Swapping residues in a nanobody against NrdI

The target is the protein NrdI from Bacillales: MFIVFDSKTGNVRRFVQKLGLPEHNLIELKAGLKVYEPFILLTYTTGMGQVPQTTLDFLKANHTNLYAVVSSGNKNWGQNFALSANKISNMYGVPILHKFEMSGMPEDVEIVRERVQNISYETHRIKQRSDTA

The starting binder, a nanobody numbered sequentially along its chain, is: QVQLVESGGGLVQAGASLRLSCAASGSTDSLSFGTMGWYRQAPGKQRELVAAINTGGRFINYADSVKGRFTISRDRAKNMVYLQMNSLKPEDTAVYYCNFVDLLARGGTESWGQGTQVTVSS

Co-folded model of the target and the binder:
């Protein structure tokens, strides 16, 4: 399972580094990126609970392979905390795996790692079972 | 925990159709995100995947042996998963199990139904 991440201030990038996942599965979002395999998106929330424009532009072209979303936020925003995940979930009908503050606490890292690994394992199991003779 | 109940099995002749149903009950949040699947086990063989669908409905897999003959689908409102089995062959004879993998639960949880027998006579 690929992880595509969007990071402005390094918070999401530091979180992704803590996950300890294989580097070849990690893709930092850049303008014009195309992903042809299923992926989980890790992004941040801007301003008044908005999705970053870079994330929105990427998803317009790549949402058919979007499996799930994670977002960072700041709890000082109250009800606007990590709302980019909710907006993406509503736009594309995908689950929110987790919300974390800033670069995440150890508990956040463990939850996301486990959920990403469970999804990766299940999608791999299903593909292997469907492909085997 | 999620409870799964299969129905729709029976004895049919080769070339016939059957529709299996799986009713899921339990926590509505856990039923919203995961993988629903149909597995089968013939006597003396290991349980094998037949078809799987994610709860979003966009990621669907079939075993090669059933592609083009079987269709997995779901009804989110009723928490139902279906397996439409067309052009049945004697080789499709097995106990069919519904499966749910909760991908949001800690540790990941897997739930199984008790199975429904499908028998295809030549």
């Amino acid at each position: 399972m690929f992880i595509v991440f969007d990071s402005k201030t390094g918070n999401v990038r530091r979180f992704v580094q803590k996950l300890g996942l294989p580097e070849h599965n990690l893709i930092e979002l850049k303008a014009g990126l195309k992903v042809y395999e299923p992926f989980i998106l890790l992004t941040y929330t801007t301003g008044m609970g908005q999705v970053p424009q870079t994330t929105l532009d990427f998803l317009k072209a790549n949402h058919t392979n979007l499996y799930a979303v994670v977002s960072s936020g700041n709890k000082n925003w109250g009800q606007n905390f990590a709302l980019s995940a909710n907006k993406i979930s509503n736009m594309y009908g995908v689950p929110i795996l987790h919300k974390f503050e800033m670069s995440g606490m150890p508990e956040d890292v463990e939850i996301v790692r486990e959920r990403v690994q469970n999804i990766s394992y299940e999608t791999h199991r299903i593909k292997q079972r469907s492909d085997t003779a | 925990q999620v409870q799964l109940v299969e129905s729709g099995g029976g004895l049919v002749q080769a070339g016939a159709s059957l529709r299996l149903s799986c009713a899921a009950s339990g926590s509505t949040d856990s039923l919203s995100f995961g993988t629903m699947g149909w597995y089968r086990q013939a006597p003396g063989k290991q349980r094998e995947l037949v078809a799987a669908i994610n709860t979003g409905g966009r990621f669907i897999n079939y075993a090669d042996s059933v592609k083009g003959r079987f269709t997995i689908s779901r009804d989110r409102a009723k928490n139902m998963v279906y397996l439409q089995m067309n052009s049945l062959k004697p080789e499709d004879t097995a106990v069919y199990y519904c499966n749910f993998v909760d991908l949001l639960a800690r540790g990941g949880t897997e739930s199984w139904g008790q199975g429904t027998q499908v028998t295809v006579s030549s």

All structures and outcomes here are computed, and none has been confirmed by experiment.

Problem: I only have budget for variants predicted to improve binding. Does the binder with L104D and R106A in CDR3 qualify?

Solution: It doesn't; predicted binding falls sharply. L104 lay against target L97 and R115, while R106 only grazed target E114. The variant cannot be placed reliably. A charge beside greasy L97 may be costly, but the swaps cannot be separated. The starting design remains the incumbent.

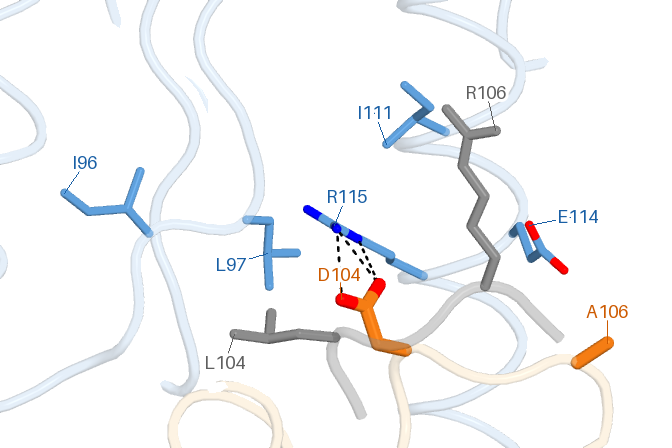
L104D and R106A near target L97, E114 and R115, with old side chains gray, new ones orange and target residues blue. Each close-up shows one of several predicted models, with close polar atoms joined by dashes; only those that persist from model to model count as bonds in the text.

Problem: Explain what F59I in CDR2 and E110D in CDR3 do to predicted binding.

Solution: They impair it severely, leaving no trustworthy pose. F59 rested on target P38, N65 and Y67, and E110 formed a salt bridge with target R125. Losing the ring or shortening the acid could each be responsible.

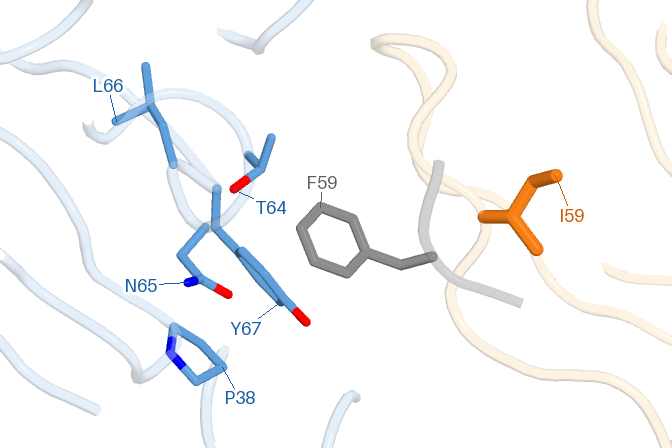
F59I with target P38, N65 and Y67.

Problem: Could you tell me whether L104Y and G108A, both in CDR3, improve predicted affinity?

Solution: Yes, it improves. Y104 still touches target L97 and R115 and now hydrogen-bonds to the backbone of target I96. A108 settles against target N118, which glycine hardly reached. Either could help, and this variant becomes the incumbent.

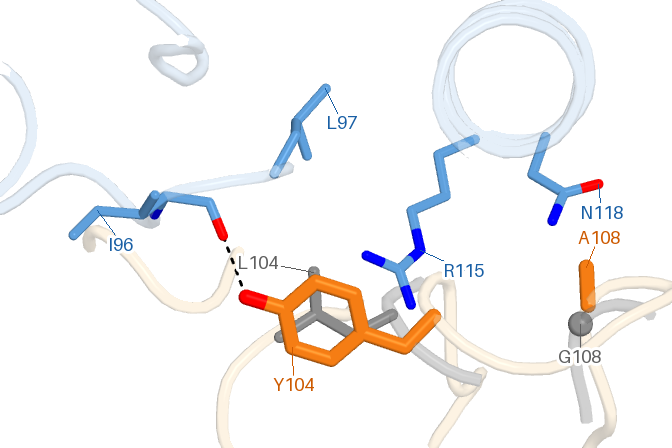
L104Y and G108A with target I96, L97, R115 and N118.

Problem: Does modelled binding survive T109Q in CDR3 intact?

Solution: Yes, intact, with no clear gain. Neither side chain makes lasting contact with the target, which probably explains the indifference. The incumbent stays.

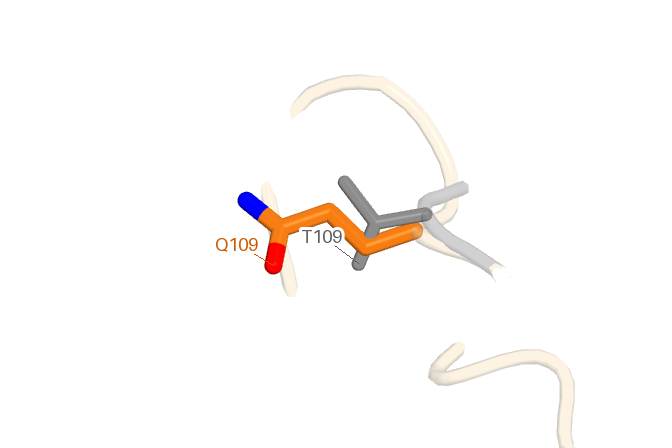
T109Q, with no target residue close enough to draw.

Problem: My budget covers only predicted gains. Does R58E with N61I, both in CDR2, qualify?

Solution: It doesn't; predicted binding goes down. R58 hydrogen-bonded to target H63 and the backbones of H63 and Y92. Glutamate cannot donate to backbone carbonyls and merely brushes the target. I61 keeps target I126 and adds K127, so the lost arginine is the likelier cause.

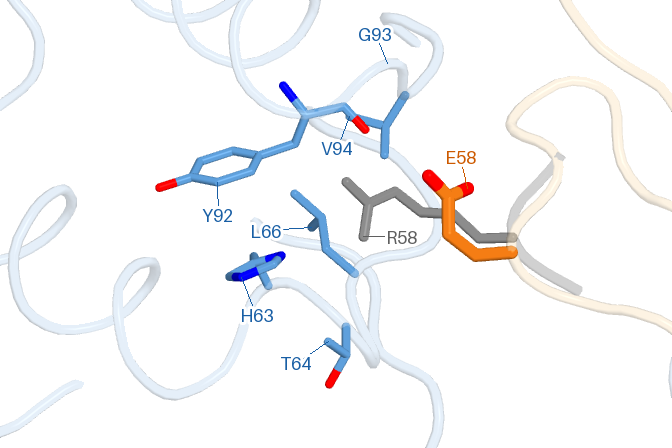
R58E with target H63, T64 and Y92.

Problem: Explain what F33L in CDR1 does to modelled binding.

Solution: It enhances it. F33 touched target Y67, P95, L97 and I119. L33 keeps P95 and I119 and reaches target R115, while binder N54 now meets target Y67. A smaller, flexible hydrophobe may fit this nonpolar patch more comfortably. Although binder Y104 loses its bond to target I96, this is the new incumbent.

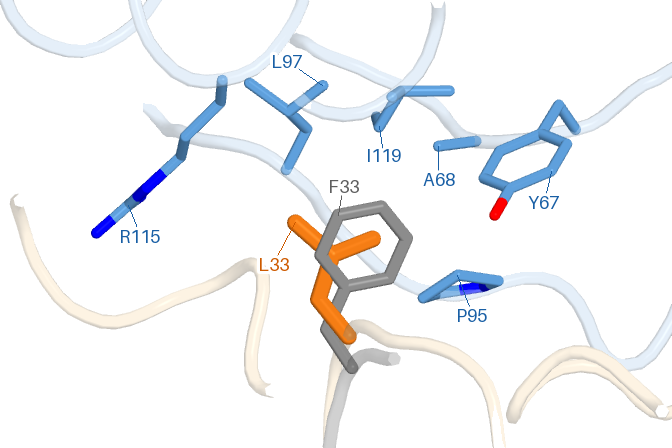
F33L with target Y67, P95, R115 and I119.

Problem: I'd be obliged to know whether N54Y in CDR2 improves predicted affinity.

Solution: No, it is steady. Tyrosine keeps the contact with target Y67, bonds to its backbone and reaches target P95. Binder F59 meanwhile loses target L66, perhaps offsetting the gain. The incumbent stays.

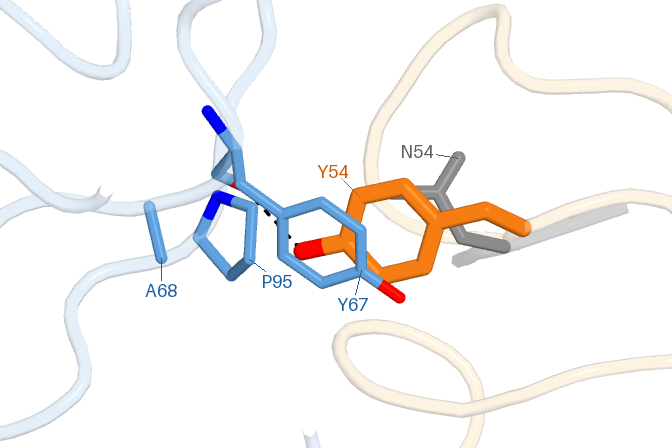
N54Y with target Y67 and P95.

Problem: Does predicted binding survive F59L in CDR2 and Y104W in CDR3 intact?

Solution: No, it weakens greatly. L59 keeps target Y67 and finds T123, but abandons P38, N65 and L66. W104 spreads over target P95, L97 and R115, without the backbone bond to R115. Either swap could be at fault.

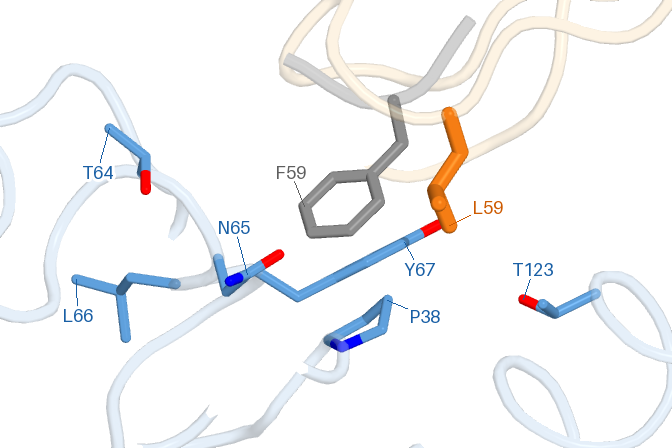
F59L with target P38, N65, L66, Y67 and T123.

Problem: I can pay only for predicted improvements. Does R58I in CDR2 qualify?

Solution: It doesn't; predicted binding drops steeply. Isoleucine's side chain cannot hydrogen-bond to target H63 or Y92 and only skims T64, L66 and Y67. Made alone, this swap suggests that arginine's reach and polar tip matter.

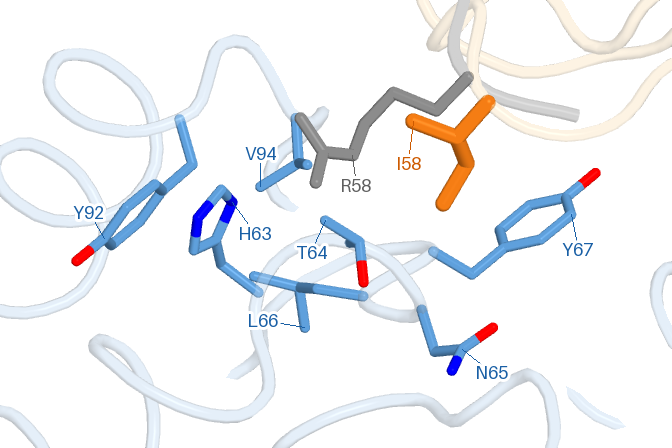
R58I with target H63, T64, L66, Y67 and Y92.

Problem: Explain what F59L alone does to predicted binding.

Solution: It impairs it badly, and no dependable pose emerges. Target P38, N65, L66 and Y67 apparently want a broad, flat ring that leucine cannot replace. This swap could account for the earlier loss alongside Y104W.

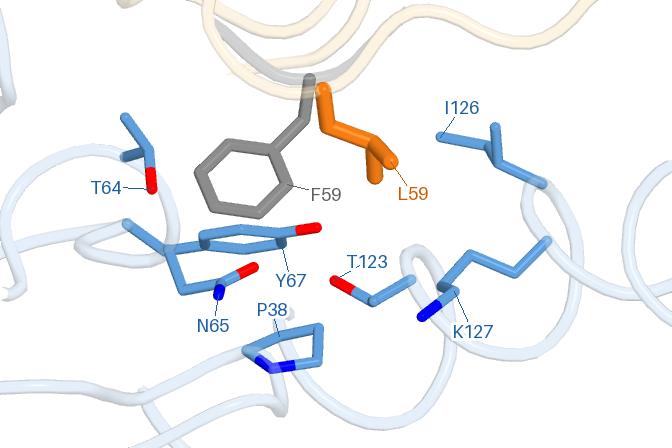
F59L with target P38, N65 and Y67.

Problem: Would you tell me whether R58K in CDR2 with L103E in CDR3 improves predicted affinity?

Solution: No, it drops heavily, and the binder's placement becomes uncertain. Lysine keeps the charge but lacks arginine's forked hydrogen-bonding tip. L103 sat against target N118, I119 and E122, where glutamate would face a like charge. Both are plausible causes.

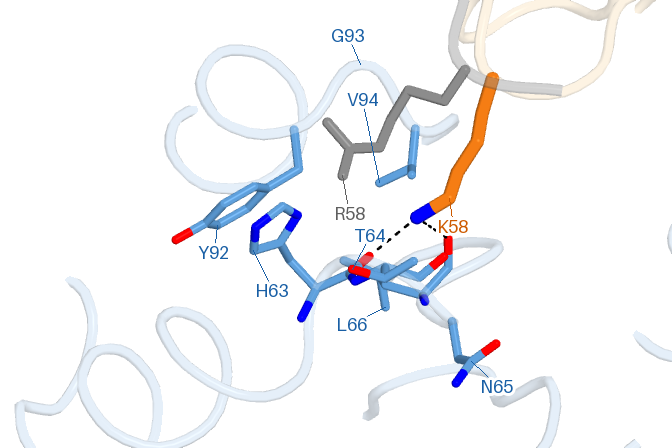
R58K with target H63 and Y92.

Problem: Does computed binding survive A52W and F59Y, both in CDR2, intact?

Solution: No, it weakens markedly. W52 keeps target I126 and adds a hydrogen bond to target E122. Y59 holds target P38 and Y67 and bonds to the backbone of N65, but loses L66. Binder T35 loses target I126, hinting at crowding, though the contacts do not explain so large a fall.

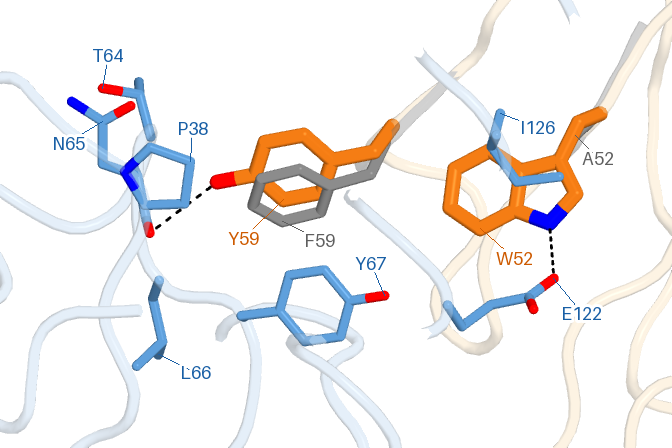
A52W and F59Y with target P38, N65, Y67, E122 and I126.

Problem: Only predicted gains fit my budget. Does S32W in CDR1 with N54W in CDR2 qualify?

Solution: It doesn't; predicted binding goes far down. W32, like serine, scarcely reaches target P95. W54 extends from target Y67 to I119 and T123, while binder F59 loses target P38. The added bulk may displace F59, but tyrosine was tolerated at 54, and neither tryptophan was tried alone.

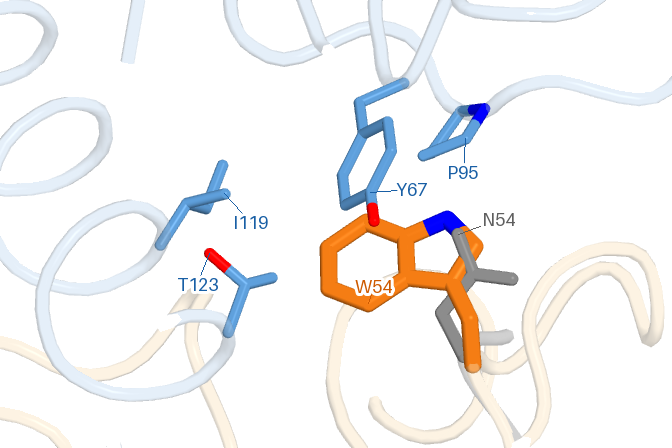
N54W with target Y67, P95, I119 and T123.

Problem: Explain what N61V in CDR2 and Y104P in CDR3 do to modelled binding.

Solution: They impair it. V61 still touches target I126. P104 leaves target R115 and makes a backbone bond to target N118 instead. Binder R106 loses target E114, and binder F59 loses target N65 and L66. Proline may reshape the loop, though valine could contribute.

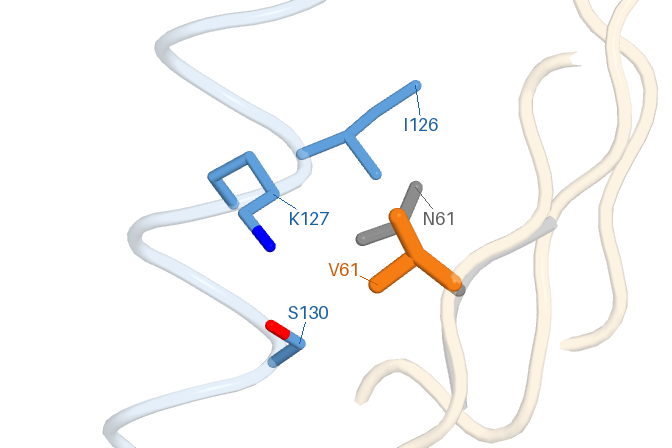
N61V with target I126, K127 and S130.

Problem: Please tell me whether Y104L in CDR3 improves predicted affinity.

Solution: No, it holds steady. Leucine lies against target R115 and keeps the backbone bond to it, just as tyrosine does. The ring therefore seems dispensable in this incumbent, which keeps Y104.

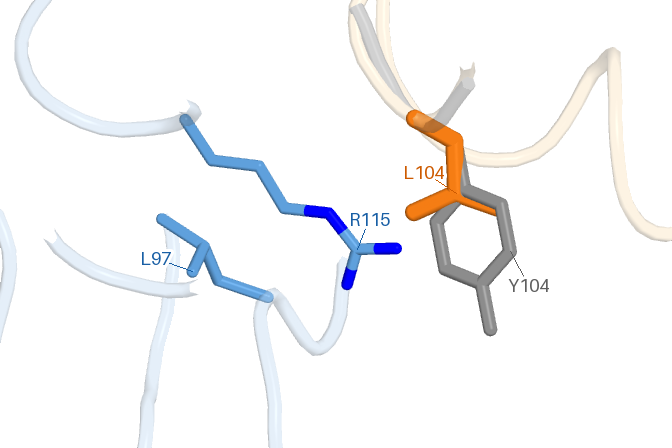
Y104L with target L97 and R115.

Problem: Does predicted binding survive G56D in CDR2 and Y104G in CDR3 intact?

Solution: Yes, intact, though no better. D56 rests on target G93, which glycine only grazed. G104 nearly lets go of target R115, but the backbones of binder L103 and A105 bond to target N118, possibly compensating. The incumbent stays.

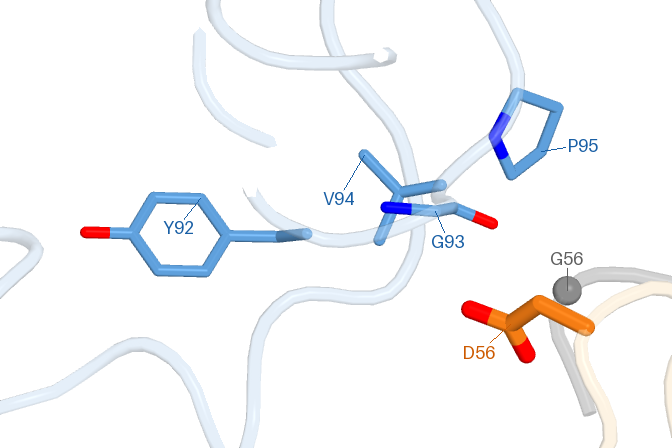
G56D with target G93 and P95.

Problem: I only have budget for predicted improvements. Does T55M in CDR2 with A108S in CDR3 qualify?

Solution: It qualifies; predicted binding goes up. T55 brushed target P95, whereas M55 has no persistent contact. S108 sits against target N118 as alanine did, and binder R58 now leans on target Y92. These small changes do not clearly explain the gain or single out either swap. Both are kept.

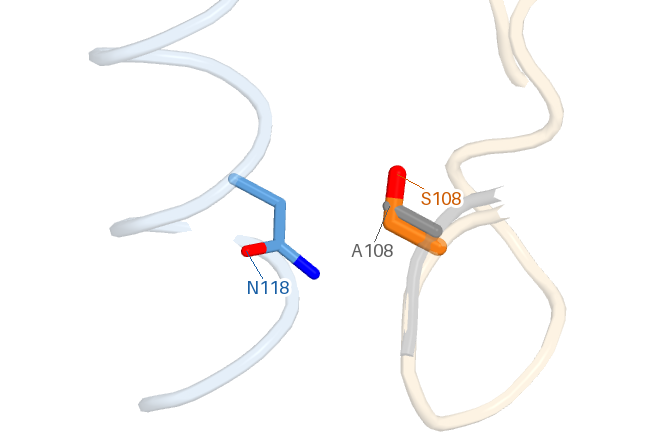
A108S with target N118.

This variant is the best overall, predicted to bind far better than the start through a confidently modelled interface. It carries F33L, T55M, L104Y and G108S: QVQLVESGGGLVQAGASLRLSCAASGSTDSLSLGTMGWYRQAPGKQRELVAAINMGGRFINYADSVKGRFTISRDRAKNMVYLQMNSLKPEDTAVYYCNFVDLYARGSTESWGQGTQVTVSS

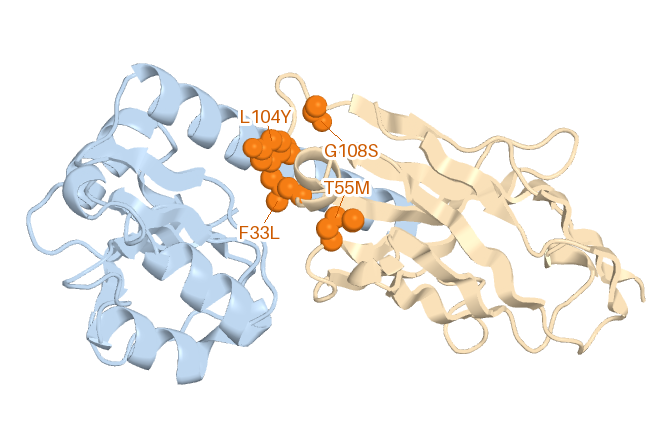
The final complex, with the target pale blue, the binder pale orange and side chains that differ from the start as orange spheres.

The predictions favor two CDR2 anchors: arginine at binder 58, hydrogen-bonding to target H63 and Y92, and phenylalanine at 59, covering target P38 and N65 through Y67. At binder 33 they prefer leucine to phenylalanine, against target P95 and I119. The best design also keeps L103 on target N118, I119 and E122, a small residue at 108 beside target N118, and salt bridges from R106 to target E114 and E110 to target R125, though none of these was tested alone. Binder 104 accepts leucine or tyrosine, and even glycine alongside G56D.

The predictions argue against aliphatic replacements at binder 58 or 59. Less certainly, since these came in pairs, they discourage acids at 58, 103 or 104, proline at 104, and tryptophan at 32, 52 or 54.